Q: The target is a RelE/ParE family toxin of a type II toxin-antitoxin system from Alphaproteobacteria, and the binder is a nanobody. How does the starting design sit on it?

Target sequence: MGWVVEFLNVEVRHELEAQPKDILANFLRISRLIEAHGLQKVHEPYVKHLEGRLWEMRMKGRDGIARAVYVTAAERRVVIVRVFTKKTQKTPRSEIELALKRAKEVL

Starting nanobody: EVQLVESGGGLVQPGRSLTLSCAASGSTSGIKFKGWYRQAPGKQRELVAAIDDTGIYYADSVKGRFTISRDNAKNSIYLQMNSLRPEDTALYYCARARRNSVFNYYWGQGTQVTVSS

A: Every pose and outcome here reflects how a structure prediction model sees the interface, and none is a laboratory measurement. Numbering runs sequentially along each chain.

The binder's CDR3 loop lies against a target strand, where N100 and V102 form backbone hydrogen bonds with target F7 and V5, respectively. Binder V102 also nestles against target V5, F7 and F27, while binder F103 covers L28, S31, R32 and E35 on a target helix. Binder R99 forms a salt bridge with target E6, and binder Y105 hydrogen-bonds to target R13.

Binder F33, A50, D52 and Y57 gather around target V10. From the framework, Y37, Q44 and L47 meet target E17, K21 and H14. Each candidate is compared with the template, meaning the best design so far.

Q: What does A50V in CDR2 do?

A: It is expected to hurt. Alanine's methyl group rests against target V10, and with valine the binder can no longer be placed reliably. There may be too little room for a branched side chain.

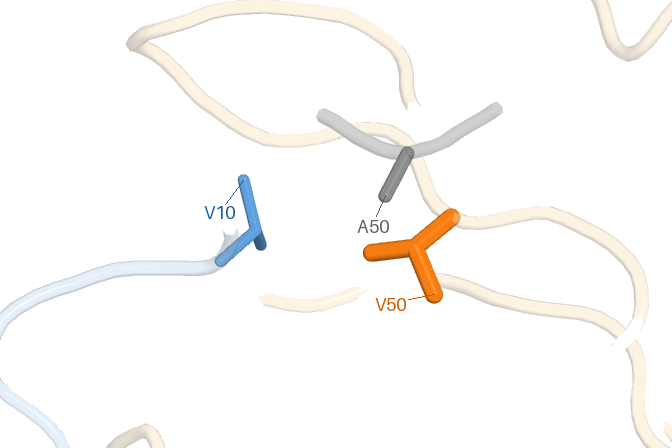
Binder mutation A50V is shown by target V10, with the old side chain in gray, the new one in orange and the target residue in blue. Throughout, dashed lines are the polar contacts of just the one model drawn; the discussion ignores those that don't recur across predictions.

Q: What about T28V in CDR1 together with F103P in CDR3?

A: The pair is expected to hurt badly. Binder T28 has no stable contact, whereas F103 lies across target L28, S31, R32 and E35. The candidate has no dependable pose. Proline removes the aromatic surface and constrains the backbone, which could explain this, but neither mutation is isolated.

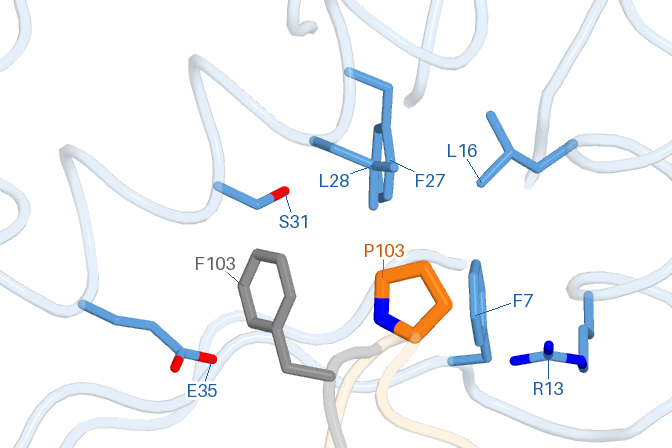
F103P is shown with the candidate overlaid on the template's pose, near target residues including L28, S31 and E35.

Q: How does R99N in CDR3 fare?

A: Little change is expected, so the template stays. Arginine pairs with target E6 but also sits near the positive target R77; asparagine only grazes target R13. Losing an attraction and a repulsion together may roughly cancel out.

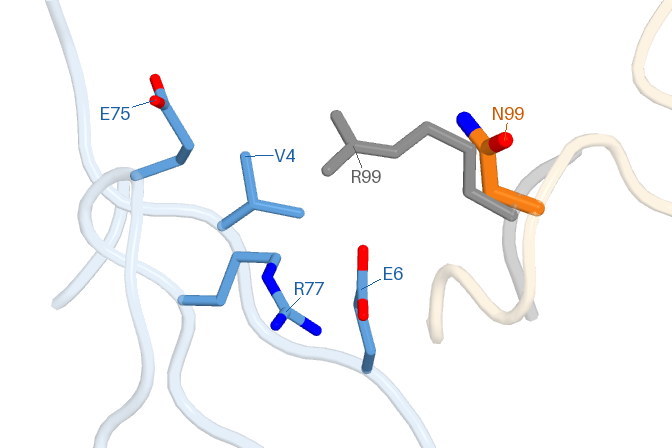
R99N appears with target V4, E6, E75 and R77.

Q: And R99F?

A: This one is expected to hurt. The salt bridge to target E6 is no longer possible, and the pose becomes uncertain. Since asparagine gives up that bridge harmlessly, the likelier problem is a large hydrophobic ring among charged residues.

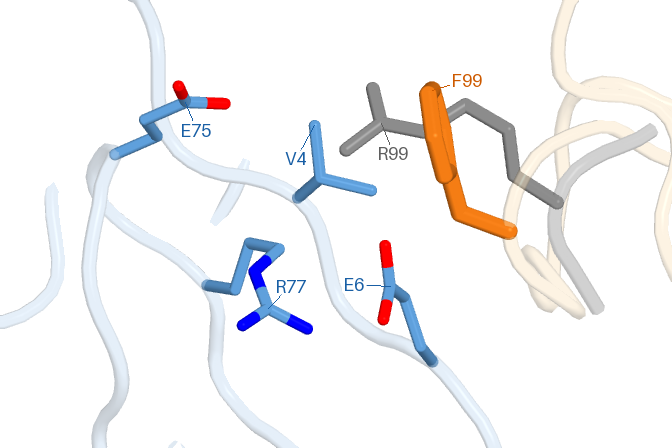
R99F is drawn beside target V4, E6, E75 and R77.

Q: What happens with V102W, also in CDR3?

A: It is expected to hurt a great deal. Valine fits against target V5, F7 and F27 while its backbone pairs with the strand. With tryptophan, no convincing arrangement emerges, suggesting that the double ring is too large for this hydrophobic site.

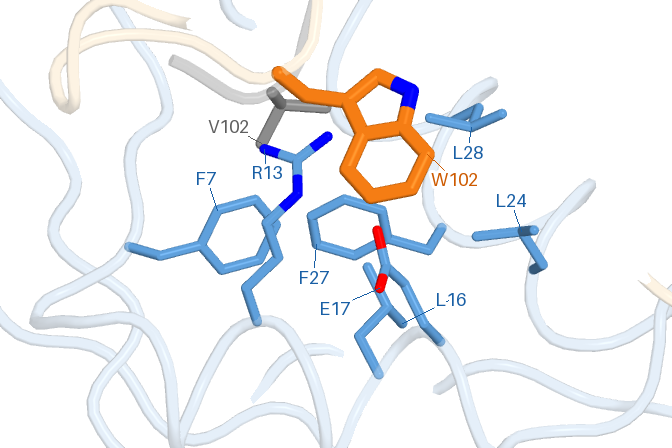
V102W is shown among target residues including F7, L24, F27 and L28.

Q: What about Y105E, toward the end of CDR3?

A: That is expected to help, and the candidate becomes the template. Tyrosine leans on target R13 and hydrogen-bonds to it, while glutamate keeps no regular contact. However, binder N104 now hydrogen-bonds to target R13, and binder Q44 to the backbone of target Q19. The benefit may therefore be indirect, with other residues settling differently once the ring is gone.

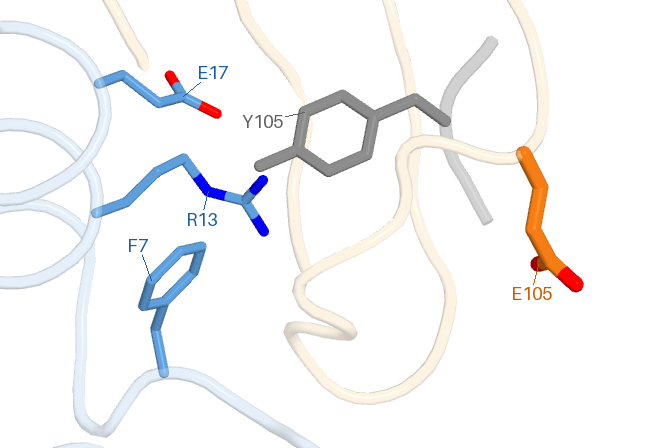
Y105E appears alongside target F7, R13 and E17.

Q: How do I51V and G55S in CDR2 do together?

A: They are expected to help, and both are carried forward. Binder position 51 only brushes target V10 before and after, while the new serine lightly reaches target N9 and V10, where glycine has no lasting contact. Binder D52 gains contact with target N9 as binder T54 loses it. A subtle loop adjustment is plausible, but neither mutation can be credited alone.

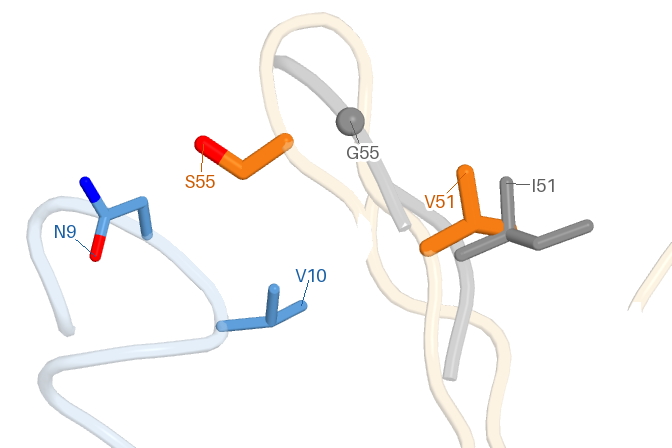
I51V and G55S are drawn with target N9 and V10.

Q: What does R99Q do on this template?

A: The prediction is about level, and the mutation is not kept. Arginine here bridges to target E6 and E75, still close to target R77. Glutamine holds no contact, although binder S55 gains contact with target N9 and a hydrogen bond to the target V10 backbone. The salt bridges look dispensable.

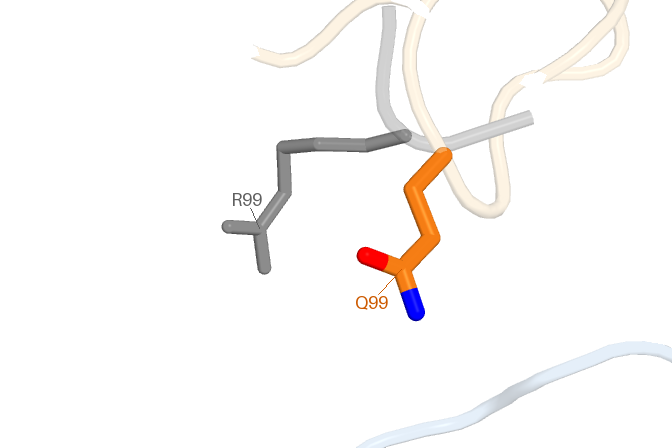
R99Q is shown with the old binder overlaid on the new pose and no target residue near enough to draw.

Q: And R99H?

A: It is expected to make no real difference, so arginine remains. Histidine trades the bridges to target E6 and E75 for a glancing contact with E6. Relief from the repulsion with target R77 may offset that loss.

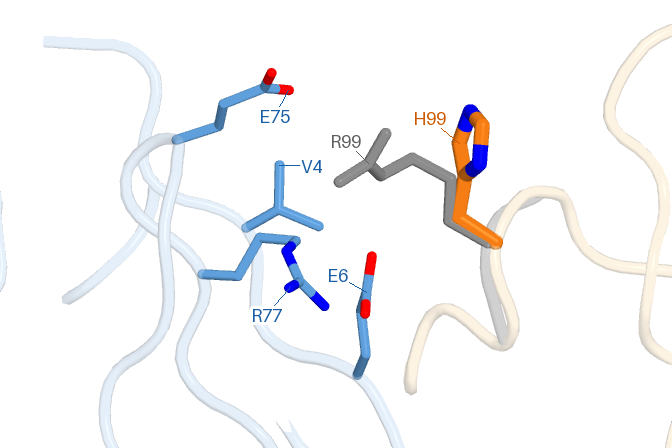
R99H appears next to target V4, E6, E75 and R77.

Q: What comes of combining D52F and S55M in CDR2?

A: Together they are expected to hurt severely. Phenylalanine still touches target N9 and V10 but lacks aspartate's hydrogen bond to the V10 backbone, and methionine loses serine's light contacts. New hydrogen bonds from binder Y37 to target R13 and binder Q44 to the target E17 backbone apparently do not compensate. Small polar residues may suit this spot, though the two effects cannot be separated.

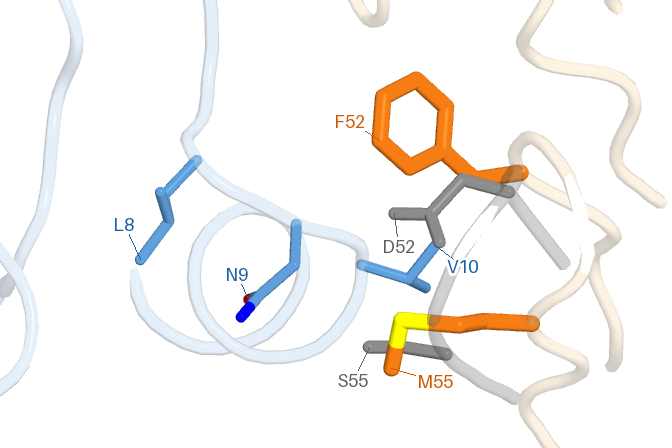
D52F and S55M are shown beside target L8, N9 and V10.

Q: How does R99G fare?

A: Glycine is expected to help, and it joins the template. It has no persistent contact, so both the bridges to target E6 and E75 and the repulsion with target R77 disappear. Binder S55 gains a hydrogen bond to the target V10 backbone. Glutamine does much the same without benefit, so glycine's particular advantage may be backbone freedom that lets CDR3 settle against the strand.

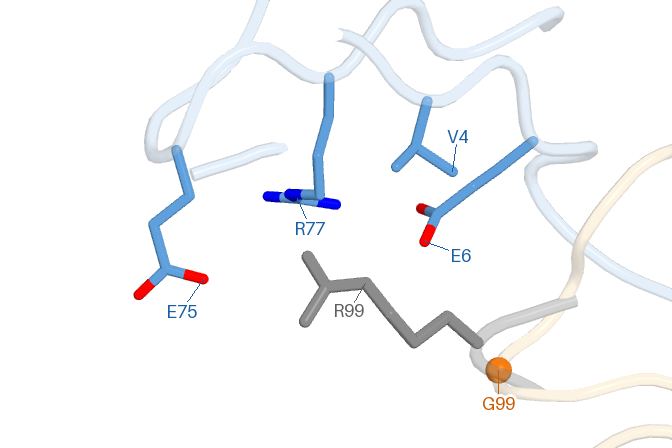
R99G is drawn with target V4, E6, E75 and R77.

Q: What about its neighbor, with N100E?

A: The mutation is expected to hurt. Glutamate keeps the backbone pairing with target F7, adds contacts with target F7 and N9, and forms a salt bridge with target R13. Binder S55 loses its hydrogen bond, but the contacts do not clearly explain the result. Stripping water from the new charge might cost more than the bridge returns.

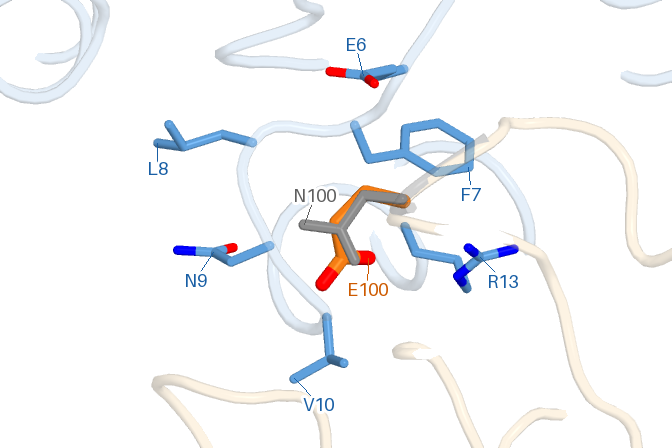
N100E appears among target residues including F7, N9 and R13.

Q: What does V102M do?

A: It is expected to hurt greatly. Valine's backbone bond to target V5 and its contacts with target V5, E6, F7 and F27 give way to a faint touch on target R13. Binder Q44 also loses target Q19 and K21, and binder F103 loses target S31. Being hydrophobic seems insufficient here without valine's compact shape.

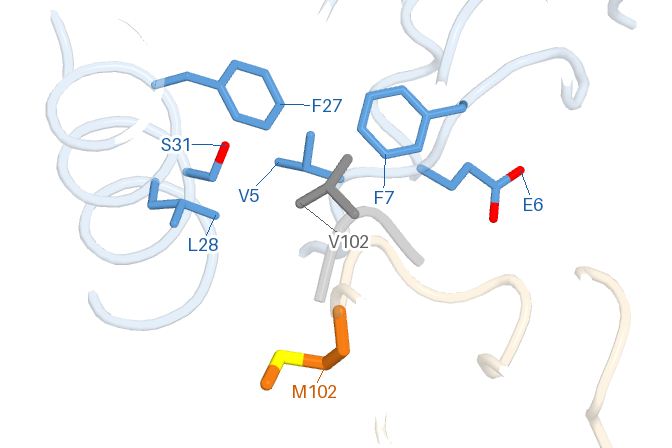
V102M is shown near target residues including V5, F7 and F27.

Q: How about F33E in CDR1?

A: This candidate is expected to hurt binding substantially. Glutamate touches target V10 and R13, as phenylalanine does, and adds a salt bridge to R13. Meanwhile, binder N104 loses its hydrogen bond to that arginine, and binder S55 its bond to target V10. A charged group is probably a poor substitute for a broad ring against valine's nonpolar surface.

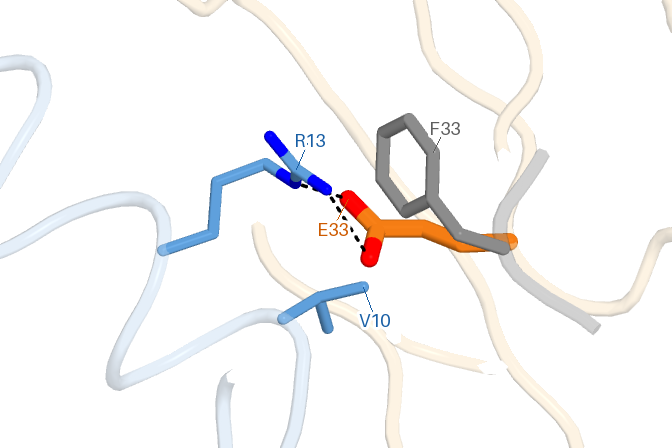
F33E is drawn beside target V10 and R13.

Q: What happens with Y57W in CDR2?

A: The expected effect is neutral, and tyrosine stays. Tryptophan keeps contact with target V10 and H14 and adds target E11, but loses the hydrogen bond to H14. Binder L47 also parts from target H14, and binder S55 loses its hydrogen bond. The extra surface may balance these losses.

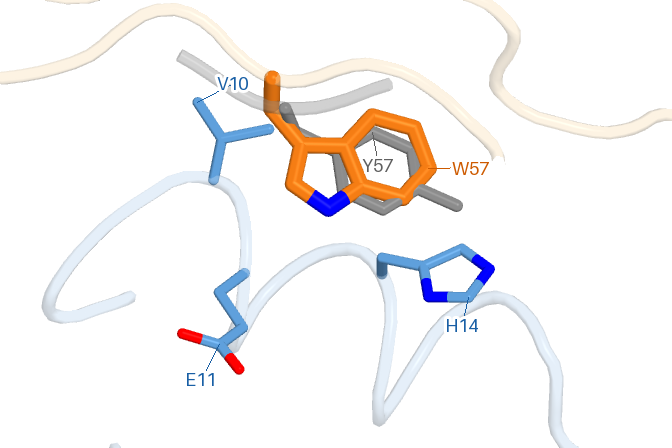
Y57W appears with target V10, E11 and H14.

Q: And F33V?

A: Valine there is expected to hurt. It retains contact with target R13 but no longer reaches target V10. Binder S55 loses its bond to that valine too, while binder N104 gains one to target E17. Taken with F33E, this suggests that the position needs both reach and nonpolar character.

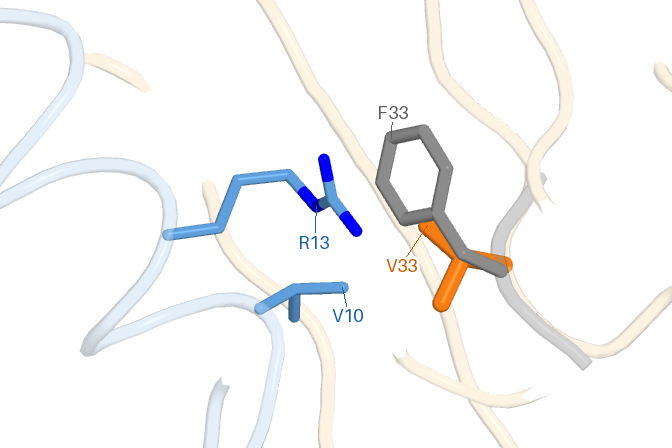
F33V is shown alongside target V10 and R13.

Q: What does V102W do on the current template?

A: Here too it is expected to hurt badly. Tryptophan touches target F7, F27 and L28, but the backbone pairing with target V5 is gone. Although the binder F103 backbone gains a bond to target R13, binder Q44 loses target Q19 and K21, and binder Y57 loses target V10. The bulk seems to shift the whole nanobody.

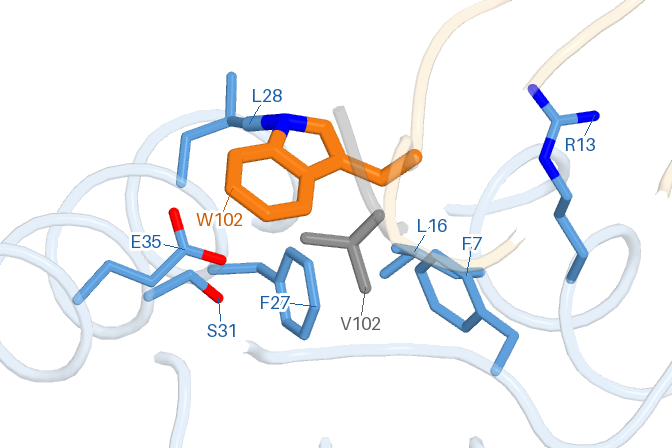
V102W is drawn among target residues including F7, R13, F27 and L28.

Q: What about reversing a CDR2 mutation with V51I while adding N104D in CDR3?

A: The combination is expected to hurt a lot. Binder position 51 still only skims target V10, and aspartate loses asparagine's hydrogen bond to target R13. Binder E105 now bridges to that arginine but approaches the negative target E17, while binder Q44 and S55 lose their bonds to the target backbone. Adjacent acids may unsettle the loop, though the reversal could contribute as well.

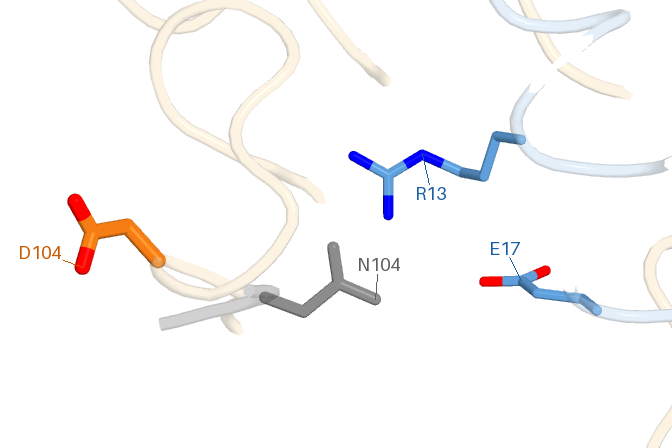
N104D appears beside target R13 and E17.

Q: Which design comes out best overall?

A: It is the one carrying I51V, G55S, R99G and Y105E. It is predicted to be far better than the start, with a confidently modelled interface.

Its sequence is: EVQLVESGGGLVQPGRSLTLSCAASGSTSGIKFKGWYRQAPGKQRELVAAVDDTSIYYADSVKGRFTISRDNAKNSIYLQMNSLRPEDTALYYCARARGNSVFNEYWGQGTQVTVSS

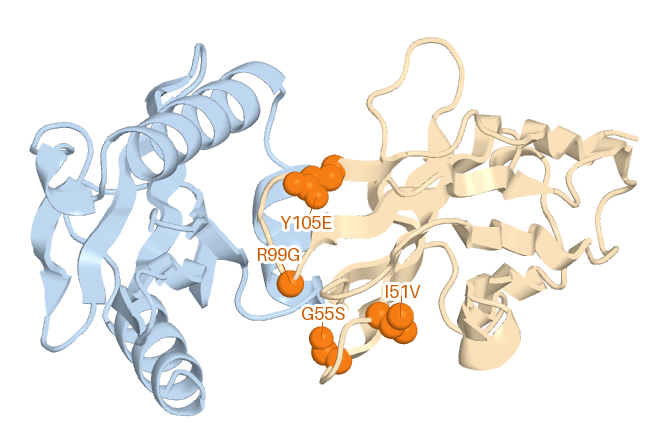
The whole final complex is shown with the target in pale blue, the binder in pale orange and the side chains that differ from the start as orange spheres.

Q: What does this target want from a binder?

A: The predictions favor a CDR3 that pairs with the target strand through the backbones of N100 and V102, with a compact valine at 102 against target V5, F7 and F27. They favor glycine at binder position 99 and glutamate over tyrosine at 105. Aromatic F103 on the target helix and neutral N104 bonding to target R13 also look worth keeping, though that evidence comes from paired mutations.

Around target V10, they favor a broad nonpolar ring at binder position 33, a small alanine at 50 and probably short polar residues at 52 and 55, with V51 accompanying S55. Either tyrosine or tryptophan serves at 57. Framework Y37, Q44 and L47 complete the interface, but their alternatives are unexplored.

The predictions argue against extra bulk at binder positions 50 and 102, phenylalanine at 99, and acids at 33 or 100, where even a new salt bridge to target R13 comes with a poorer design.